Designing a minibinder for a fungal M43 peptidase

An arginine on a loop of the target sits where charge and packing meet: in the starting complex it pairs with acidic side chains of the binder while a binder leucine rests against it. Nearby loops offer a largely nonpolar surface, rich in glycine and exposed backbone. The target is a peptidase M43 pregnancy-associated plasma-A domain-containing protein from Clavicipitaceae, and the binder is a helical minibinder of 84 residues. Every complex described here is a computed model, and every binding outcome is a prediction drawn from such models.

Target sequence: MQCNLCCKRLSLTSAIVLCGLAATATAAAAVRGGRPLLFGCGTGRPSEALIRASSDMRLQESELMARGERAPRGGITVNVYIHVVSRDQTVSGGFISQSSTVAQQMQVLDETYAPMGISFVHKNTSWTVQPSWAMDHDEEDMKRSLRQGSYRDLNLYFLRALAGPAGTLGYCNFPGAVTPASRLFYMDGCTLHVGSVPGGPLVGFNLGKTATHEVGHWFGLMHTFEGEDCGGRGDHIDDTPTQASSSQGCPIGRDSCPDDPGLDPIHNYMDYSNDACYEQFTPGQAVRVRNLWQKYRAKW

Starting binder sequence: MTLEEFLKYVKIENLDLFSEEARKELEEKFKIKQKEFDKFEKEYLGKYSPKERLAMKLFAFNPYFYDFLLENLPEEFWEEWMKR

This is the structural model for those sequences.
Amino acid sequence: MQCNLCCKRLSLTSAIVLCGLAATATAAAAVRGGRPLLFGCGTGRPSEALIRASSDMRLQESELMARGERAPRGGITVNVYIHVVSRDQTVSGGFISQSSTVAQQMQVLDETYAPMGISFVHKNTSWTVQPSWAMDHDEEDMKRSLRQGSYRDLNLYFLRALAGPAGTLGYCNFPGAVTPASRLFYMDGCTLHVGSVPGGPLVGFNLGKTATHEVGHWFGLMHTFEGEDCGGRGDHIDDTPTQASSSQGCPIGRDSCPDDPGLDPIHNYMDYSNDACYEQFTPGQAVRVRNLWQKYRAKW
Amino acid sequence: MTLEEFLKYVKIENLDLFSEEARKELEEKFKIKQKEFDKFEKEYLGKYSPKERLAMKLFAFNPYFYDFLLENLPEEFWEEWMKR
């Protein structure tokens, strides 16, 4: 027979921690993984299959880089479907009434990915007023209803608010092996806080580069600080300097792994810097994106 | 960091845009969040420079408060914002 205290979602360990943590629960909650939980990306952990593929590709890519070989023959073109999902038809409710804002977001994607040889074709924008979806409450129902195109096509969902810790600006799905009409097929795509669009209300994150960051995950890139360890393989890419923790703002000269070559890659789109600080992907990231595209998305 | 400094960072320089009730709520929430972060900063962030700690605070505060700001400023403020 459970008592009321036990029925409050606490294990025996959590009950002991709760009694001792009344004053420290805030600090403990904010220090998961050895770092404070700051806003940013809500993308989950890469699958074991993706980690293995990335590790294997690192070796192959190292040989290609040593030979001076580069960018694949022909560019990659990605079709993009944009879904604006708002609580109502107000700006504060997440409604983007100006087609120029959507065009500006597409231009940011084109500009930030052009050095990789990737361009985007805006196929359609849908506008949906649905309060539950706009608050990220029914992700699967939303994506099953709205998703367009095949697994090679990118769906971007701009919502009024995202589920997860306060301050989550976006999340996305990594590429993987999917079957048509599967749950993984429908869930694919990137979900973005609408305030991150070019000119949006999220100062510091309103140059449209949250989309650039999350689409990096859609292509299969990990964070530059992945693993949060100077000694590990990190993001499995040779030309991203090792980085033990995410950046905030634009911390020029930061070096979280001072015994390894290079400063923290604070300007890399796969760090957590602000939008004005983001400047590039690396050549190694470009090669990785193309290899993962061929593996997981190009055939669709 | 004061509430006025935070609001200037997010480009909201007029507290009169808030209703009296929203202003009071914002001031209370800011005070609580400030105390929470100051305690966290003293306990866990001592290895970071003052500049890095300020940046971390702004990063934590800006997204934490933007839903409140969206809900509690006049719609015409946001309409003008989007026009630049």
């Amino acid at each position: 027979m459970q008592c009321n205290l036990c029925c409050k979602r606490l294990s025996l360990t959590s009950a002991i921690v709760l009694c001792g943590l009344a004053a420290t629960a805030t600090a403990a909650a904010a220090v998961r993984g050895g770092r404070p939980l700051l806003f940013g990306c809500g993308t989950g952990r890469p699958s074991e299959a993706l980690i293995r593929a990335s590790s294997d590709m690192r070796l192959q890519e190292s040989e290609l880089m040593a030979r001076g070989e580069r960018a694949p023959r022909g560019g990659i073109t990605v079709n993009v479907y944009i879904h604006v999902v708002s609580r109502d038809q107000t700006v504060s409710g997440g409604f983007i009434s100006q087609s120029s804002t959507v065009a500006q977001q597409m231009q940011v994607l084109d500009e930030t990915y052009a050095p990789m040889g990737i361009s985007f074709v805006h196929k359609n924008t849908s506008w949906t007023v649905q309060p539950s979806w706009a608050m990220d409450h029914d992700e699967e129902d939303m994506k099953r209803s709205l998703r367009q195109g095949s697994y090679r096509d990118l769906n971007l969902y701009f919502l009024r608010a995202l589920a997860g810790p306060a301050g989550t600006l976006g999340y996305c799905n990594f590429p993987g092996a999917v079957t048509p009409a599967s749950r993984l097929f429908y869930m694919d795509g990137c979900t973005l806080h609408v305030g991150s669009v070019p000119g949006g209300p999220l100062v510091g994150f309103n140059l449209g580069k949250t989309a650039t960051h999350e689409v990096g995950h859609w292509f299969g890139l990990m964070h530059t600080f992945e693993g949060e360890d100077c000694g590990g393989r990190g993001d499995h890419i040779d030309d991203t300097p090792t980085q033990a923790s995410s950046s905030q703002g634009c911390p020029i000269g930061r070096d979280s792994c001072p015994d390894d070559p290079g400063l923290d890659p604070i300007h890399n789109y796969m760090d957590y810097s602000n939008d004005a600080c983001y400047e590039q992907f690396t050549p190694g990231q470009a090669v990785r994106v193309r290899n993962l595209w061929q593996k997981y998305r190009a055939k669709w | 960091m004061t509430l006025e400094e935070f609001l200037k960072y997010v480009k909201i320089e007029n507290l009169d845009l808030f209703s009296e009730e929203a202003r009071k709520e914002l001031e209370e929430k800011f005070k609580i969040k400030q105390k929470e972060f100051d305690k966290f900063e003293k306990e866990y962030l001592g290895k970071y420079s003052p500049k890095e700690r300020l940046a971390m605070k702004l990063f934590a505060f800006n997204p934490y408060f933007y839903d409140f700001l969206l809900e509690n400023l006049p719609e015409e403020f946001w309409e003008e914002w989007m026009k630049r």

Each variant is made from, and compared with, the best design so far, called the template. All mutations are in the binder.

1. What happens on changing Tyr44 to Glu, in helix 2? Predicted affinity decreases. The tyrosine lies against target Val31, whereas the glutamate forms a salt bridge with target Arg35. The binder shifts, its Phe59 leaves target Gly249 and Asn274, and its Asn62 loses a hydrogen bond to the backbone of target Val203. The new charge pair apparently does not make up for these losses, and Tyr44 stays.

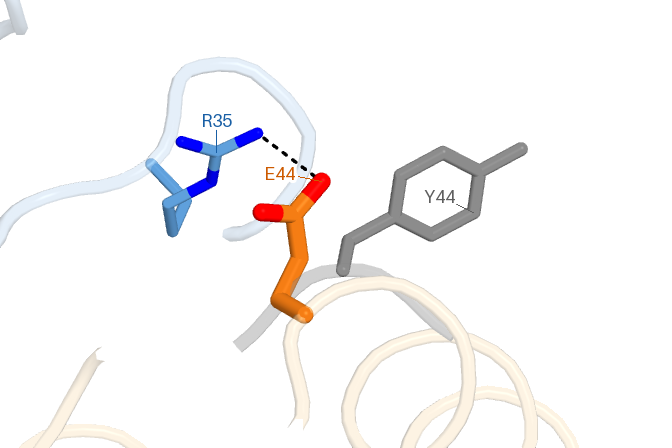
Tyr44 to Glu beside target Arg35, with the old binder laid onto the new pose, the old side chain in gray, the new one in orange and the target in blue. Only one of the repeated predictions is pictured each time, with dashes for its possible hydrogen bonds; the discussion ignores those that don't recur across predictions.

2. How does Phe59 to Met, in helix 3, fare? It ranks about the same. The ring touches target Phe39, Phe205, Gln248, Gly249, Ser273 and Asn274, while methionine keeps only the phenylalanines. This suggests that covering the aromatic patch is what counts, and that a flexible nonpolar chain can do it too. The template keeps Phe59.

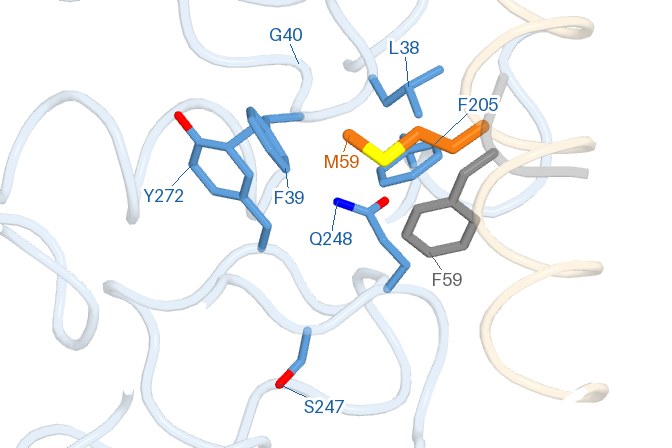
Phe59 to Met among target residues including Leu38, Phe39, Phe205 and Gln248.

3. What does Lys11 to Ile, in a binder loop, do? The variant is expected to be a far weaker binder. Lysine rests against target Val203, but isoleucine finds no lasting partner, and the binder adopts a different pose. A shorter, branched side chain may lack the reach or may reshape the loop. Lys11 is retained.

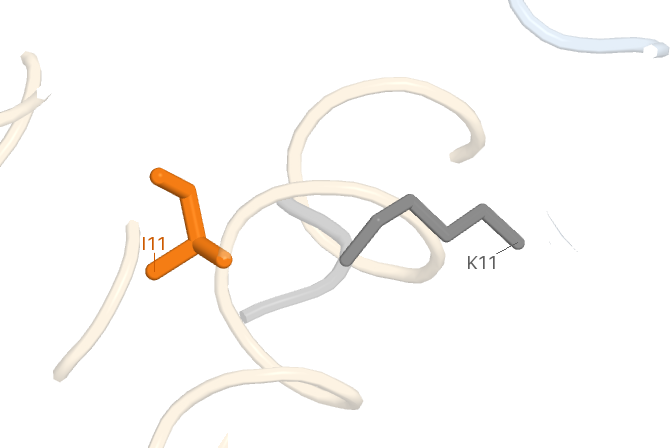
Lys11 to Ile, with the old binder laid onto the new pose and no target residue near enough to draw.

4. What follows from Leu70 to Pro, in helix 3? Predicted affinity decreases sharply. Leucine fits against target Arg160 and Pro201, and the proline variant cannot be placed reliably on the target. Proline lacks the backbone NH that helical hydrogen bonding needs, so it probably distorts the helix that supplies much of the interface. The mutation is dropped.

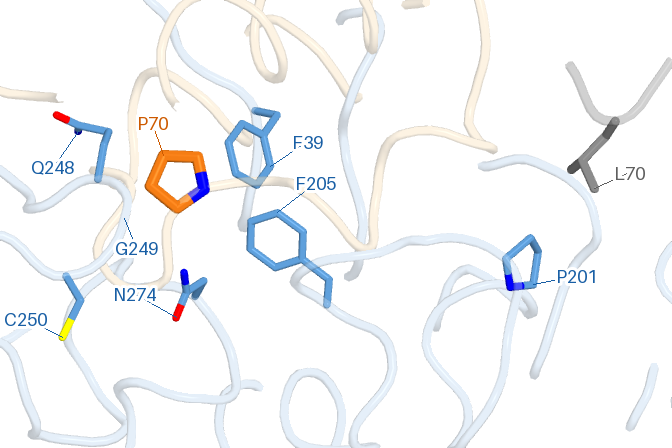
Leu70 to Pro laid onto the earlier pose, with target residues including Phe39, Pro201 and Phe205.

5. How do Leu45 to Gln, in a loop, and Trp78 to Phe, in helix 4, do together? The pair ranks worse. Gln45 gives up the leucine's contact with target Pro36. Phe78 still meets target Val91 and Pro201 and adds Ser92, but the binder moves, parting its Leu70 from Pro201 and its Met82 from Val91. Either mutation could be loosening the nonpolar packing, and neither is kept.

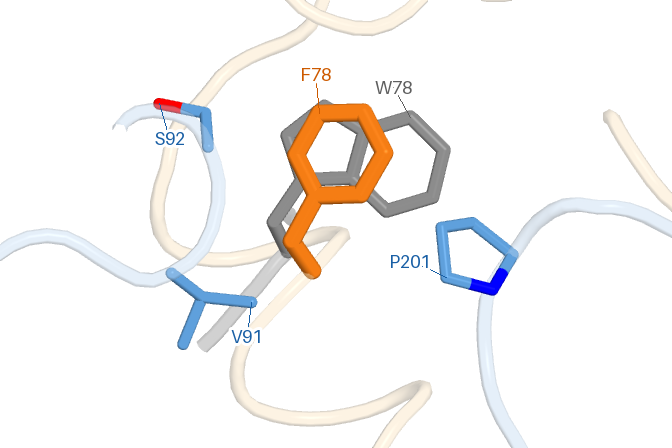
Trp78 to Phe with target Val91, Ser92 and Pro201, the old binder laid onto the new pose.

6. What about Lys29 to Asn, in helix 2, with Trp81 to Tyr, in helix 4? This variant is predicted to bind much more weakly, and its position on the target is uncertain. In the template, Lys29 has no consistent target partner, while Trp81 hydrogen-bonds to the backbone of target Gly199 and Gly200 and lies across Gly200, Pro201 and Val203. Tyrosine may not reproduce that fit, but the effects of the two mutations cannot be separated here. Both are discarded.

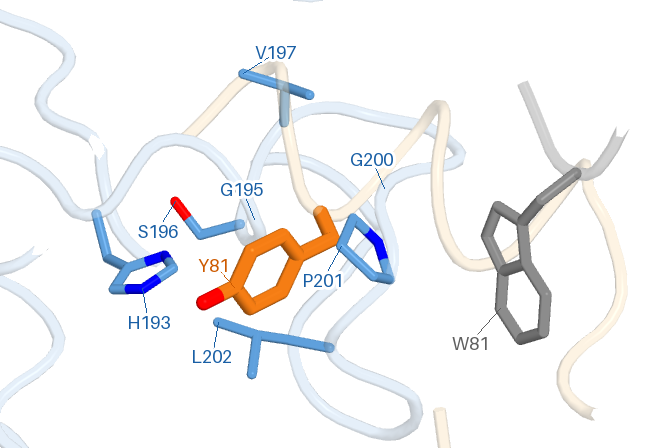
Trp81 to Tyr laid onto the earlier pose, near target His193, Gly200, Pro201 and Leu202.

7. Where does Lys39 to Arg, in helix 2, plus Glu71 to Leu, in helix 3, rank? It ranks far worse, and no dependable complex emerges. Lys39 makes no regular target contact in the template, but Glu71 forms salt bridges with target Arg87 and Arg160. Leucine cannot pair with those charges, which is a plausible cause, although it is not tested alone. The template is unchanged.

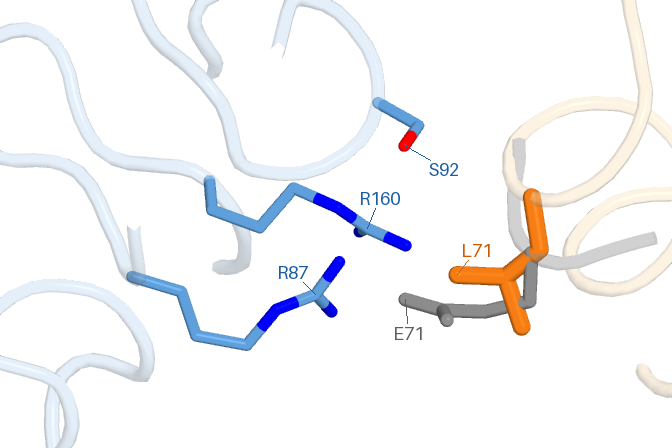
Glu71 to Leu laid onto the earlier pose, with target Arg87, Ser92 and Arg160.

8. What is the effect of Asn62 to Gln, in helix 3? Predicted affinity increases. Asparagine hydrogen-bonds to the backbone of target Val203, whereas glutamine, in a shifted pose, nestles against Leu202 and Val203. Its extra methylene may help it reach this nonpolar stretch of loop. This variant becomes the template.

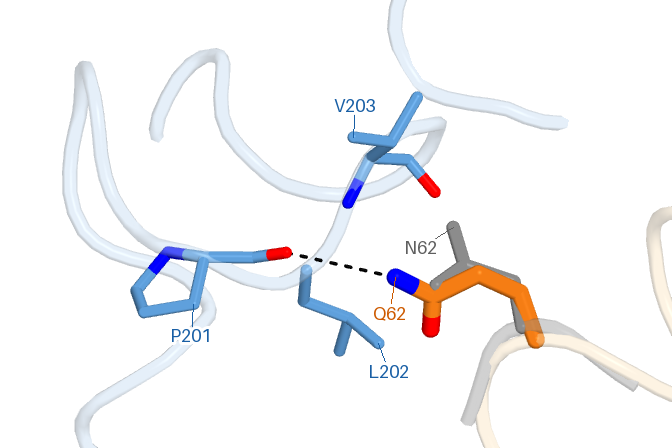
Asn62 to Gln beside target Pro201, Leu202 and Val203.

9. What comes of combining Phe40 to Leu and Tyr44 to Glu, both in helix 2? Predicted affinity is essentially unchanged. Neither ring holds a steady target contact in the current template. After a shift in pose, Leu40 only grazes target Pro36 and Glu44 brushes target Gly34. Replacing Tyr44 may cost less than in variant 1 because its contact is already gone, or Leu40 may offset the cost. The pair is not adopted.

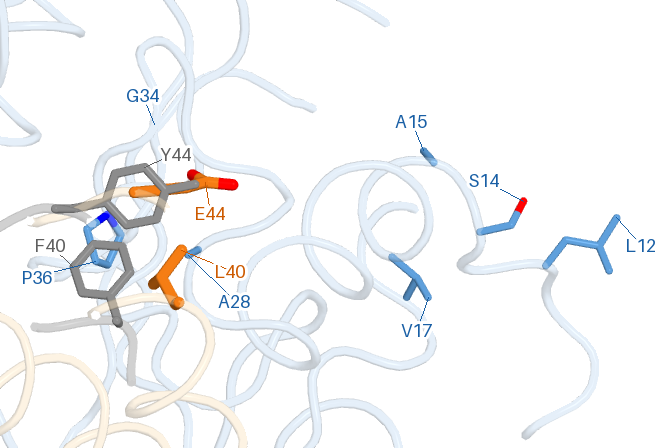
Phe40 to Leu and Tyr44 to Glu, with target residues including Ala28, Gly34 and Pro36.

10. How does Lys29 to Asn behave alone? It is expected to be a much weaker binder, with no trustworthy pose. The contacts do not explain this, since Lys29 has no stable partner on the target. Asparagine is a poorer helix former and might unsettle helix 2. The result also means that variant 6 cannot simply be blamed on Trp81 to Tyr. Lys29 stays.

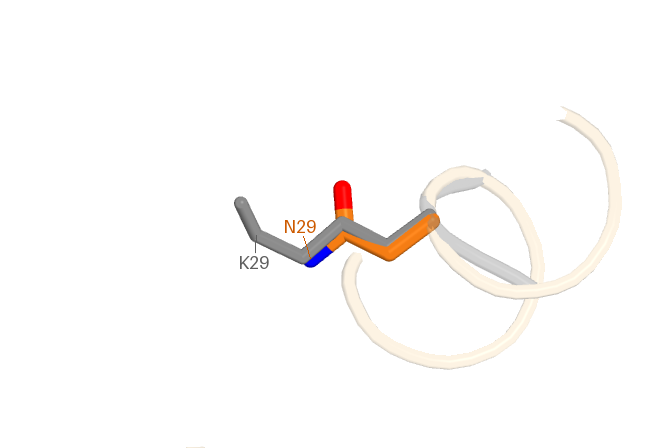
Lys29 to Asn laid onto the earlier pose, with no target residue close enough to show.

11. What happens with Trp78 to Met, in helix 4? Predicted affinity decreases steeply. The tryptophan spans target Val91 and Pro201, while the methionine variant has no well-defined placement. A slim, flexible chain probably cannot replace the broad, rigid ring between these residues, even though it is nonpolar. Trp78 is kept.

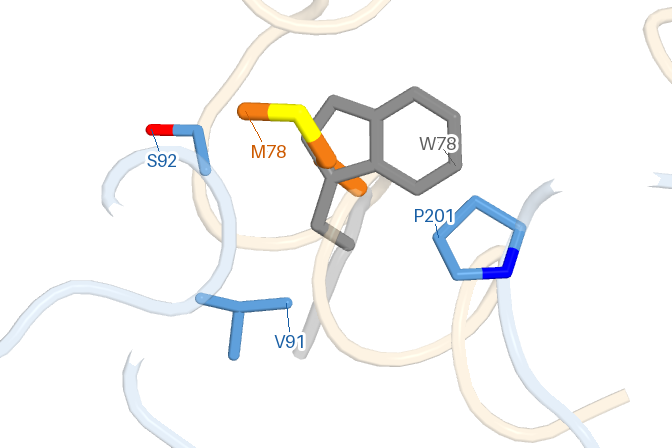
Trp78 to Met laid onto the earlier pose, with target Val91, Ser92 and Pro201.

12. How does Leu70 to Glu, in helix 3, compare? It is predicted to bind more weakly. Leucine touches target Ser92, Arg160 and Pro201. Glutamate loses Pro201 and forms salt bridges with target Arg87 and Arg160, but the pose shifts and binder Glu71 loses its own bridge to Arg160. The neighboring acids may compete for the same arginine, so that packing is given up for little gain. The template stands.

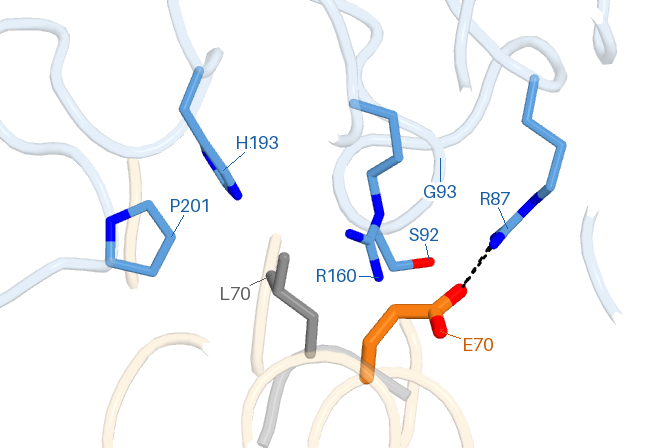
Leu70 to Glu among target residues including Arg87, Ser92, Arg160 and Pro201.

13. What results from Phe40 to Leu, in helix 2, with Leu70 to Met, in helix 3? The variant is predicted to bind more tightly. The pose shifts, and Leu40 meets target Val31 and Pro36, where the template's phenylalanine has no lasting contact. Met70 keeps target Ser92, Arg160 and Pro201 and also reaches Val91. Added nonpolar packing at either position could explain the gain, as neither mutation is tried alone. Both enter the template.

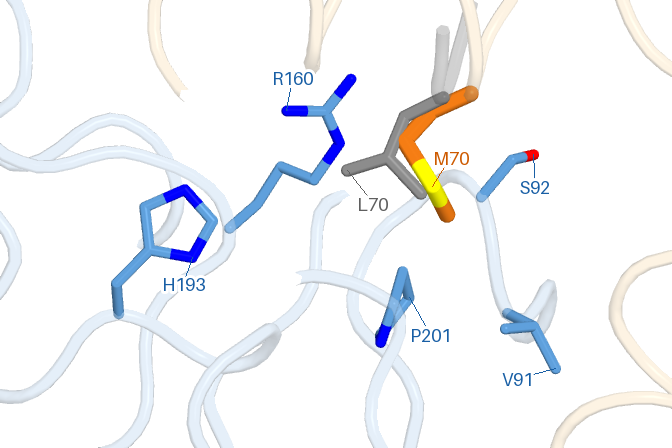
Leu70 to Met with target Val91, Ser92, Arg160, His193 and Pro201.

14. What does Gln62 to Asn, which restores the starting residue, do now? The ranking hardly moves. Both side chains hydrogen-bond to the backbone of target Val203. Asparagine loses the packing against Leu202 and Val203, and binder Tyr9 and Tyr44 part from target Val203 and Val31, respectively. The contacts do not explain why this costs so little, and glutamine's earlier advantage seems to depend on the rest of the design. Gln62 remains.

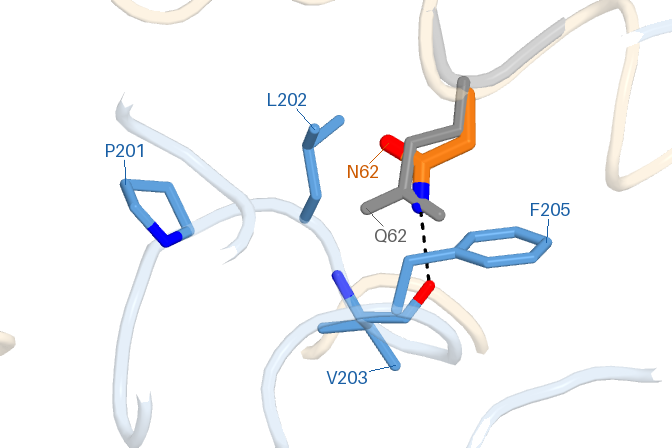
Gln62 to Asn beside target Pro201, Leu202, Val203 and Phe205.

15. How does Pro63 to Met, in helix 3, fare? It ranks better. Proline touches only target Gly167, while methionine extends to Leu169 and Leu202 as well, and binder Phe59 also gains contact with Leu169. The longer chain probably fills a nonpolar space between the target loops, and removing proline may also steady the helix. The mutation is carried forward.

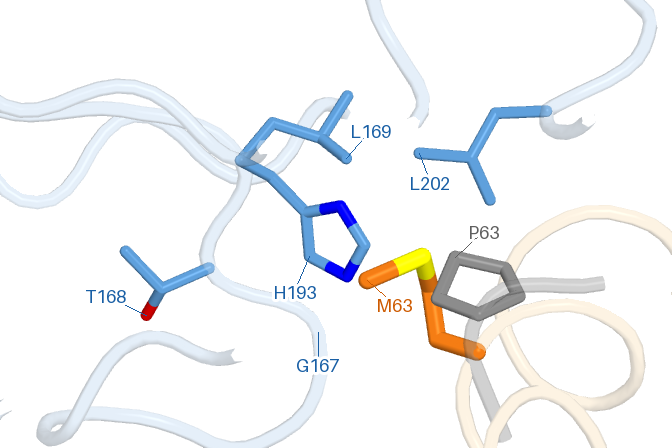
Pro63 to Met with target Gly167, Thr168, Leu169, His193 and Leu202.

Variant 15 is the best design overall and is expected to be a far stronger binder than the start. It carries Phe40 to Leu, Asn62 to Gln, Pro63 to Met and Leu70 to Met.

Final binder sequence: MTLEEFLKYVKIENLDLFSEEARKELEEKFKIKQKEFDKLEKEYLGKYSPKERLAMKLFAFQMYFYDFLMENLPEEFWEEWMKR

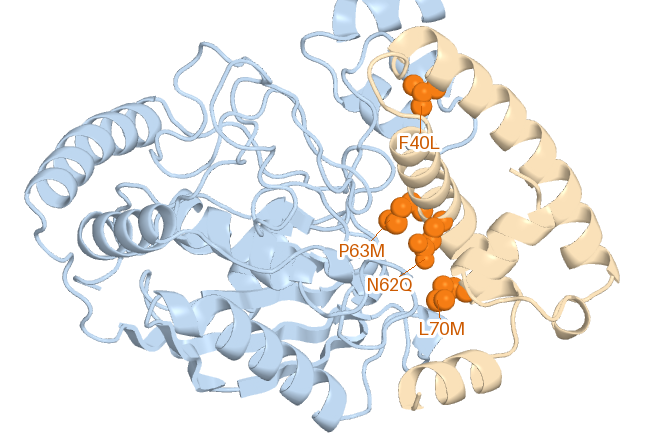
The whole final complex, with the target in pale blue, the binder in pale orange and the side chains that differ from the start as orange spheres.

For this target, the predictions favor an interface carried by binder helices 3 and 4, with a nonpolar center. Phe or Met at position 59 covers target Phe39 and Phe205, Met63 reaches target Leu169 and Leu202, and Tyr66 and Met70 lie against target Arg160 and Pro201. Position 62 suits an amide beside target Val203, with Gln ranking at least as well as Asn. On helix 4, the best model keeps large rings, with Trp78 against target Val91 and Pro201 and Trp81 along the loop from Gly199 to Val203.

Around that center, the favored design places acids at polar sites: Asp67 at target Arg160, Glu71 at Arg87 and Arg160, Glu52 at Arg254, and Glu75 at Ser92 and the adjoining backbone. Binder Leu40 and Tyr44 add packing at target Pro36 and Val31. The predictions argue against proline or another acid at binder position 70, methionine in place of Trp78, isoleucine at 11 and asparagine at 29. They also disfavor new salt bridges that come at the expense of existing packing.